# Reading the interface of a minibinder on a Thermobacillus NIPSNAP domain

## The starting design and where it sits

The target is a NIPSNAP domain-containing protein from Thermobacillus. The structures and the outcomes described here are all computed; nothing was measured at the bench, so whether any of these designs really binds is unknown.

Target sequence: MFICFAEYRIAEENRERYLELMARLRPSYPMVYLYEGTDQPGLFVEVWEAGTREEAERLRAMRLAPDSPWNPVNRLASGTVRMWMFHSV

The binder is a 91-residue minibinder that meets the target through one strand, two helices and the loop between them.

Starting design: SLKFKYGDIDVEVRYNPEEKTYEIIIPGLNVFLEFASNPKSLRQMLEIFEGQLKYPRYSRMSPERKKEVIEMQKALIEALKLILEDAEANQ

Computed backbone of the complex, before any changes:
């Protein structure tokens, strides 16, 4: 199993807008799991599950593309959203 | 706009000329999605959704919820195929 992992901050003034956007997006992308830092309010983690390396690479490429349906999320995040791939051991 | 049914799921597809995006709307599931209108991006999205059906990995879903999500994804795939045909015809 593979995952794509992204971590970013959402400023407090953007929090409500971010959560509304994620509520609209996530039902159609059931492979995505969203977390907030238990001790770090405003720090968010996306975990995207994939079955193969090739699938993970396609998910990462789509998530980061300039015309991604997820690009509005990137505009709300502090700094550049990056995404790393991991595999189960 | 185009309206169709996938099983019991009512689906609407329309084009937003202001944003230059295609929209998929499933009122019964509170789904509203927008996609860039270029065929390359639409093919990429179709590959992603089709890949999820081939290897569904919804580790925290009950079997019942997983079944519902799979049917929703099938409806989205049918909508994306129609969108892609329209986008390619207008290239």
């Amino acid at each position: 199993m593979f995952i794509c992992f992204a971590e970013y901050r959402i400023a407090e003034e953007n929090r409500e807008r971010y959560l509304e956007l994620m509520a609209r997006l996530r039902p159609s992308y059931p492979m995505v799991y969203l977390y907030e830092g238990t001790d770090q309010p405003g720090l968010f983690v996306e975990v995207w599950e994939a079955g193969t390396r090739e699938e993970a690479e396609r998910l990462r490429a789509m998530r980061l593309a300039p015309d991604s349906p997820w690009n509005p999320v990137n505009r709300l995040a502090s700094g550049t959203v990056r995404m790393w791939m991991f595999h189960s051991v | 706009s185009l309206k169709f049914k996938y099983g019991d799921i009512d689906v609407e597809v329309r084009y937003n000329p202001e944003e230059k995006t295609y929209e998929i709307i499933i009122p019964g599931l509170n789904v509203f999605l927008e996609f860039a209108s270029n065929p390359k991006s639409l093919r990429q999205m179709l590959e992603i959704f089709e890949g999820q059906l081939k290897y569904p990995r919804y580790s925290r879903m009950s079997p019942e919820r997983k079944k519902e999500v799979i049917e929703m994804q099938k409806a989205l795939i049918e909508a994306l195929k129609l969108i892609l045909e329209d986008a390619e015809a207008n290239q």

In the starting model, the binder's strand 4 places L33 against target S28, F35 against target P69 and A36 against target D67. N38 and S41 then hydrogen-bond to the same D67. The first helix carries much of the contact: M45, I48 and F49 cover target residues Y29, L59, M62 and P69, while Q52 reaches target M31 and E55. In the following loop, S59 and R60 hydrogen-bond to target E49 and Y35. The second helix lays V69, M72 and Q73 along target P27, S28 and P30. The surface is thus largely nonpolar, with polar groups at D67, E49 and E55. Each step below is compared with the incumbent, the best design so far.

## The first helix and the edge of the strand

Step 1 is M45Q. M45, on the first helix, rests against target Y29, M62 and P69. The change comes out far ahead in the prediction, so Q45 is carried forward. The new side chain keeps its contact with M62 and P69 and adds a hydrogen bond to Y29. A likely reason is that glutamine offers a polar partner to the tyrosine without giving up the nonpolar neighbors. Nearby, S41 now hydrogen-bonds to the backbone of D67, and M61 loses its contact with P30.

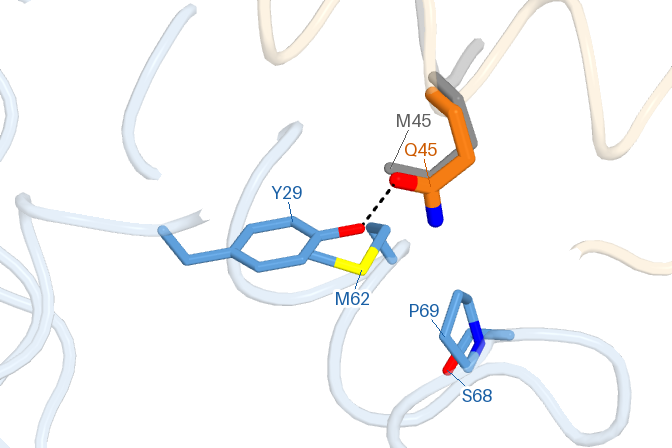
Close-up of M45Q, with the old side chain in gray, the new one in orange and target residues Y29, M62, S68 and P69 in blue. Throughout, dashed lines are the polar contacts of just the one model drawn; the description keeps to bonds found in a majority of the models.

Step 2 is F32Y, on strand 4. F32 lies against target R24. The change is predicted to be neutral, and the incumbent stays. Y32 sits against R24 just as F32 did, and the likely reason is that both side chains are large and aromatic, so the added hydroxyl changes little.

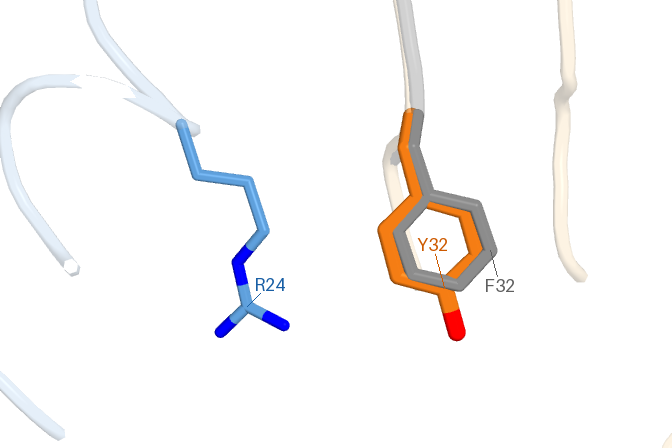
Close-up of F32Y beside target residue R24.

Step 3 is Q44E, next to Q45 on the first helix. Q44 rests against target M62. The glutamate version is expected to be a weaker binder, and Q44 is kept. E44 has no steady contact with the target, probably because a negative charge is a poor match for a nonpolar methionine. I48 also loses its contact with target R58, while L33 picks up target L25.

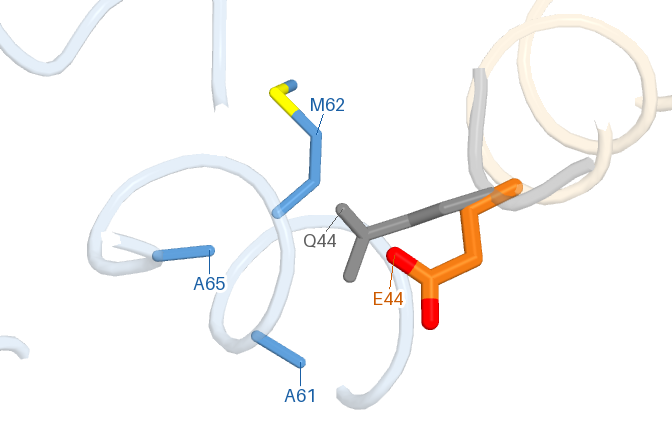
Close-up of Q44E near target residues A61, M62 and A65.

Step 4 is E34D, back on strand 4, where E34 makes only marginal contact with target P69. The swap makes no real difference in the prediction, and the incumbent is unchanged. D34 grazes P69 in the same way. The charge is the same and the side chain only a little shorter, so at a position this peripheral a small effect is unsurprising.

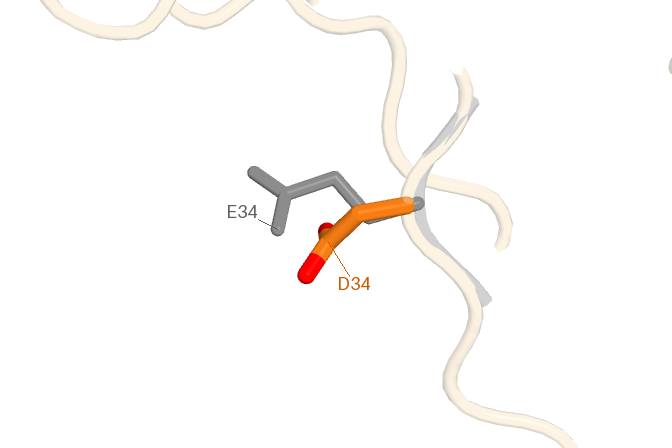
Close-up of E34D, where no target residue is close enough to be drawn.

## Strand 4 and the turn leading into it

Step 5 is V31F. V31 lies near the start of strand 4 and only brushes target S28. The change is predicted to be strongly deleterious, so V31 remains. Yet F31 makes fuller contact with S28, and F49 gains contact there too, while L33 moves off S28 and onto target L25. The contact list alone does not explain so large a loss; one possibility is that the much bulkier ring is hard to accommodate here.

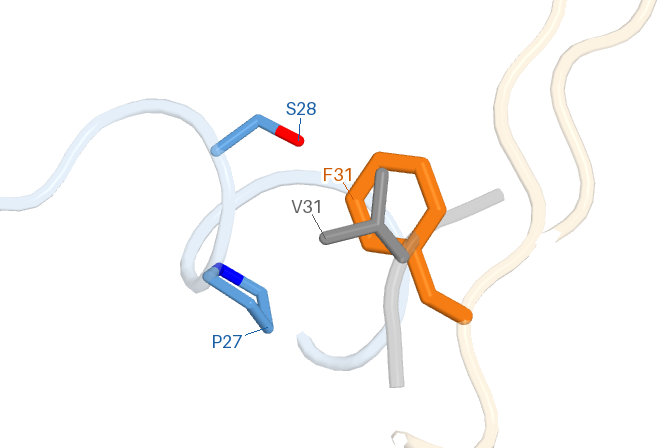
Close-up of V31F beside target residues P27 and S28.

Step 6 is L33I, two residues along. L33 sits against target S28. The isoleucine version ranks level with the incumbent, which is retained. I33 turns to target Y29 and P69 instead, and S41 loses its hydrogen bond to the D67 backbone. The two side chains are nonpolar and the same size, which probably explains why one set of contacts can stand in for the other.

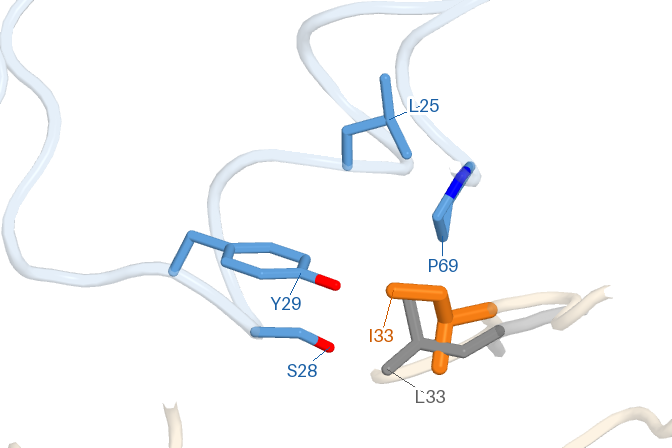
Close-up of L33I among target residues L25, S28, Y29 and P69.

Step 7 makes two changes together, L29H and N30P, where the loop runs into strand 4. Neither L29 nor N30 has a steady contact with the target. The pair is predicted to diminish binding, and neither change is kept. H29 still touches nothing, and P30 only skims target A23, R24 and P27. Meanwhile M72, on the second helix, loses its contacts with target P27 and S28. Proline restricts the backbone and may disturb the strand, but the two changes were not tested apart.

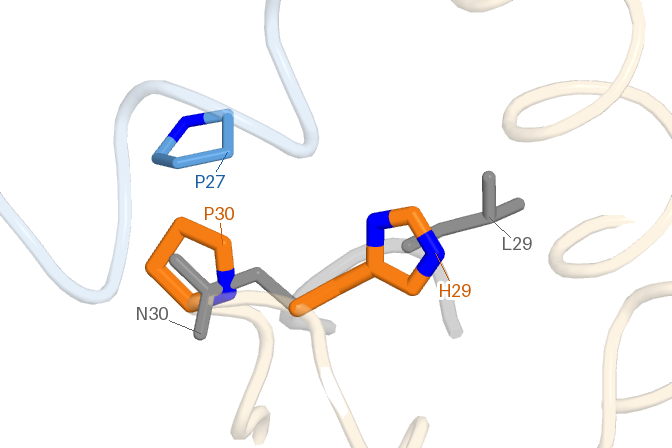
Close-up of L29H and N30P near target residue P27.

## Along the first helix toward its end

Step 8 is E47P. E47, on the first helix, makes slight contact with target R58. The proline version falls behind in the prediction, and E47 stays. P47 actually rests more fully against R58, and I48 gains target Y29, but S59 and R60 lose their hydrogen bonds to target E49 and Y35. Proline tends to disrupt a helix, which may be what costs the design here; it also removes a negative charge beside an arginine.

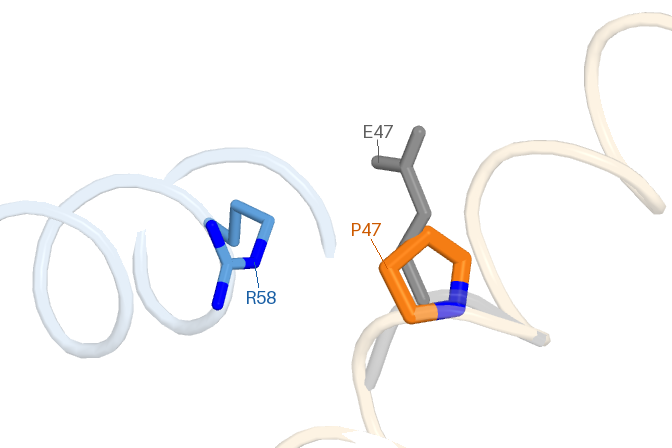
Close-up of E47P beside target residue R58.

Step 9 is Y55H, near the end of the same helix, where Y55 lightly touches target G51 and E55. The change is predicted to be neutral, and the incumbent holds its place. H55 settles against target T52. R60 forms a salt bridge with target E49, while S59 gives up its hydrogen bond to that same residue. One polar contact seems to replace another, which may be why the result is flat.

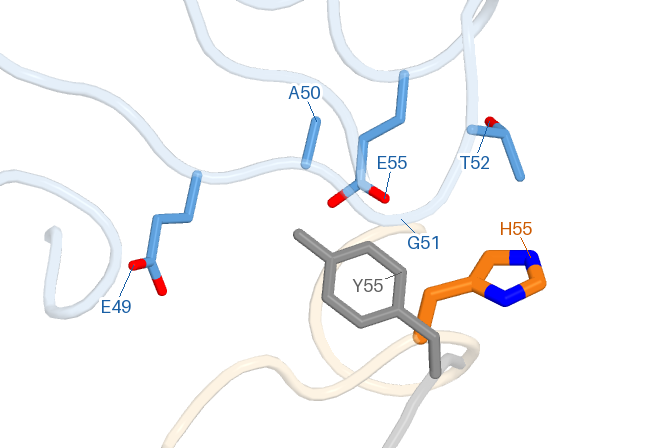
Close-up of Y55H near target residues E49, A50, G51, T52 and E55.

Step 10 is Y55F, at the same position and from the same starting contacts. Again the prediction shows no meaningful shift, and Y55 is retained. F55 only grazes target E55. With the ring kept and only the hydroxyl gone, the result suggests that this hydroxyl does little in this incumbent.

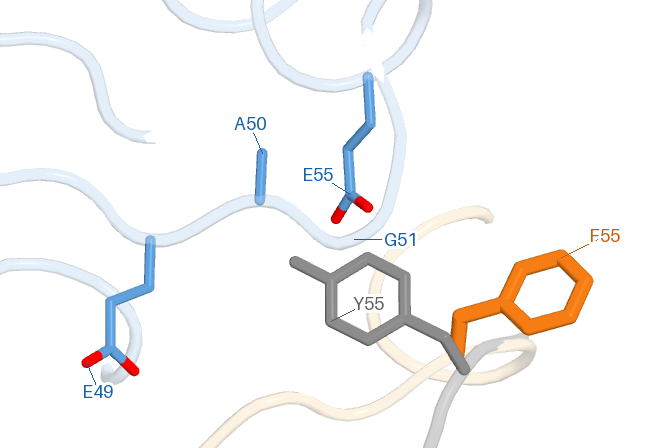
Close-up of Y55F near target residues E49, A50, G51 and E55.

Step 11 combines E47D and F49L. E47 lies lightly by target R58, and F49 sits against target Y29. The double change is expected to be a much weaker binder, and both original residues stay. D47 loses its hold near R58, and L49 leaves Y29 for a faint touch on S28. L33 gains L25 and M61 regains P30, without rescuing the design. Losing an aromatic partner for Y29 is a plausible cause, but the pair does not show which change matters more.

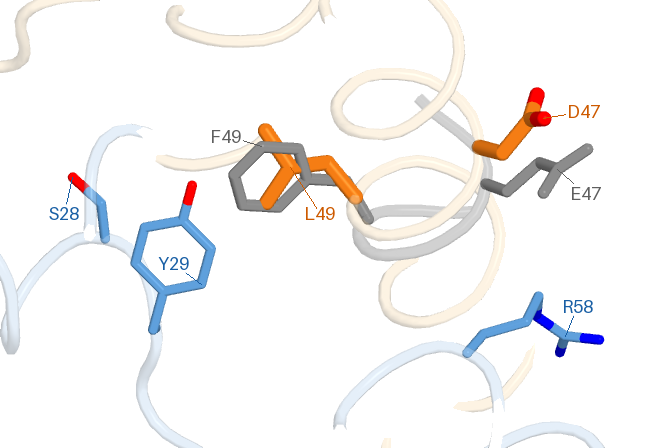
Close-up of E47D and F49L among target residues S28, Y29 and R58.

## The connecting loop and the second helix

Step 12 is S59T, in the loop between the helices. S59 hydrogen-bonds to target E49. The threonine version is predicted to perform about the same, so the incumbent stands. T59 loses that bond and makes only light contact with target Y33 and E49. Serine and threonine are chemically close, and this hydrogen bond appears to contribute little to the prediction.

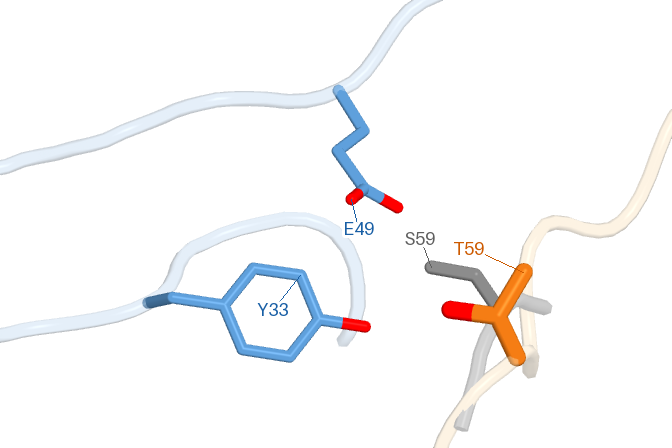
Close-up of S59T beside target residues Y33 and E49.

Step 13 pairs P56A with Q73L. P56, at the end of the first helix, has no steady target contact; Q73, on the second helix, hydrogen-bonds to the backbone of target S28. Together the changes are predicted to boost binding, and both are carried forward. A56 lightly touches target M31, and L73 lies against target P30. I48 and Q52 gain target Y29, and Y55 gains a hydrogen bond to E49. In exchange, S41 and S59 lose their hydrogen bonds to D67 and E49, and R60 leaves Y33. A nonpolar leucine suits a proline, but the gain belongs to the pair, since neither change was tried alone.

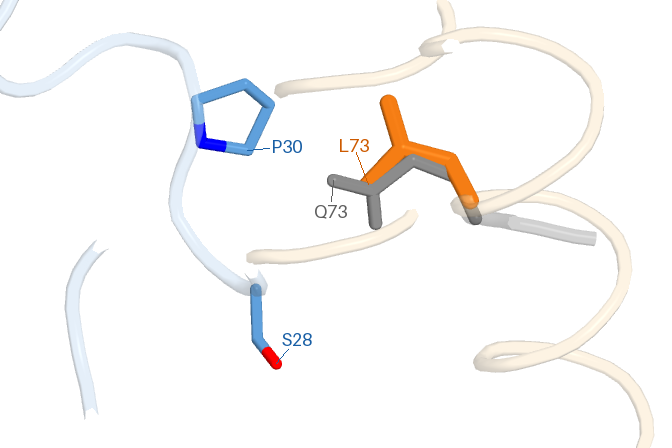
Close-up of Q73L beside target residues S28 and P30.

## Across the strand and both helices

Step 14 joins V31A and A36L, both on strand 4. V31 grazes target S28, and A36 grazes target D67. The combination comes out behind in the prediction, and the incumbent is kept. A31 touches S28 as lightly as before, L36 rests more fully on D67, and S41 recovers its hydrogen bond to the D67 backbone. The contacts therefore do not explain the loss. A larger nonpolar side chain beside a charged aspartate may be a poor match, but the two changes are not separated.

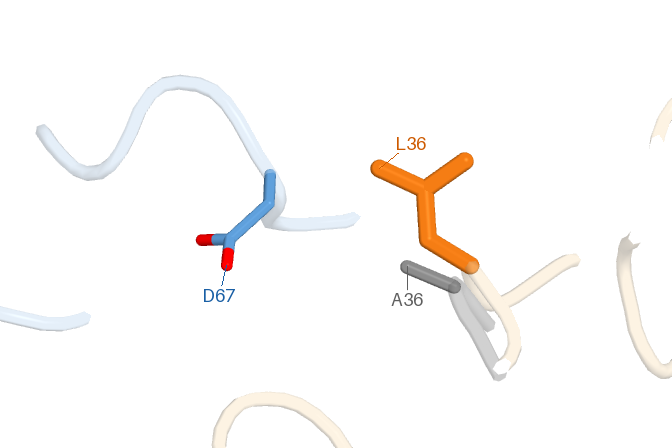
Close-up of A36L beside target residue D67.

Step 15 is F32Y once more, now made on the newer incumbent, in which F32 only skims target R24. The change is again predicted to be neutral, and F32 remains. Y32 makes fuller contact with R24, yet nothing is gained, which fits the earlier impression that either aromatic ring serves here.

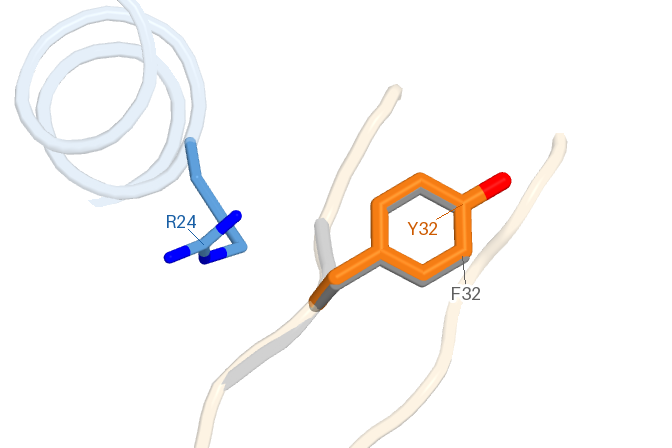
Close-up of F32Y beside target residue R24 in the newer incumbent.

Step 16 combines Q44L and M72D. Q44 rests against target M62, while M72 covers target P27, S28 and P30 from the second helix. The pair is expected to be a weaker binder, and neither change is adopted. L44 keeps M62 and adds R58, whereas D72 has no steady contact left. Placing a charge where a nonpolar side chain met two prolines is the likelier fault, though the pairing leaves this unproven.

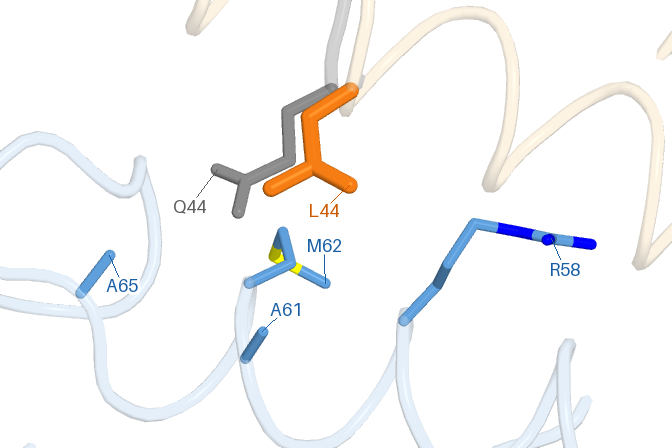
Close-up of Q44L among target residues R58, A61, M62 and A65.

## The final design and what this target wants

The best design is the incumbent from step 13, carrying M45Q, P56A and Q73L. It is predicted to be a far stronger binder than the starting design, and its modelled interface is confident.

Final design: SLKFKYGDIDVEVRYNPEEKTYEIIIPGLNVFLEFASNPKSLRQQLEIFEGQLKYARYSRMSPERKKEVIEMLKALIEALKLILEDAEANQ

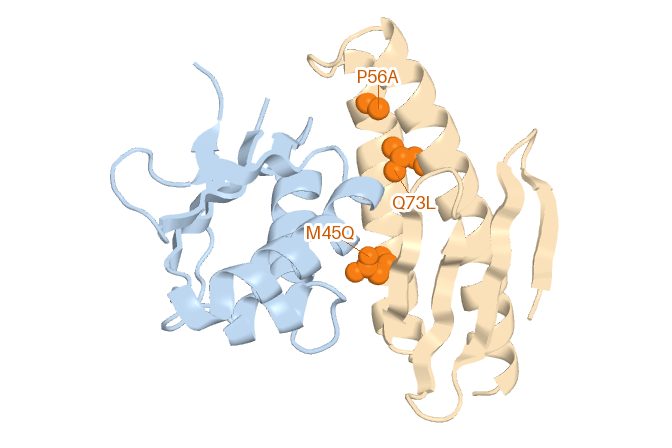
The whole final complex, with the target in pale blue, the binder in pale orange and the side chains that differ from the start, at positions 45, 56 and 73, as orange spheres.

The predictions favor a mostly nonpolar binder face with a few well-placed polar groups. The clearest lesson is at position 45, where glutamine can hydrogen-bond to target Y29 and still cover M62 and P69. Beside it, position 44 favors an uncharged side chain against M62: glutamate alone is predicted to cost binding, while leucine was tried only alongside M72D and remains unsettled.

Around target Y29, the predictions favor keeping F49 aromatic and E47 as glutamate, though the evidence for F49 comes only from a paired change. Proline at 47 is best avoided. On the second helix, a nonpolar residue at 72 appears to suit target P27, S28 and P30, and leucine at 73 appears to suit P30, both with the doubt that paired changes bring.

On strand 4, valine at 31 is favored over phenylalanine, and position 33 accepts either leucine or isoleucine. Positions 32, 34, 55 and 59 tolerate the close substitutions tried, although those at 55 and 59 were tested before P56A and Q73L came in. The hydrogen bonds from S41 to D67 and from S59 to E49 can disappear without a predicted penalty, so they look less important than the nonpolar contacts around them. More contact is not a reliable guide by itself: V31F and E47P both touch the target more fully at the changed position, and both are predicted to bind less well.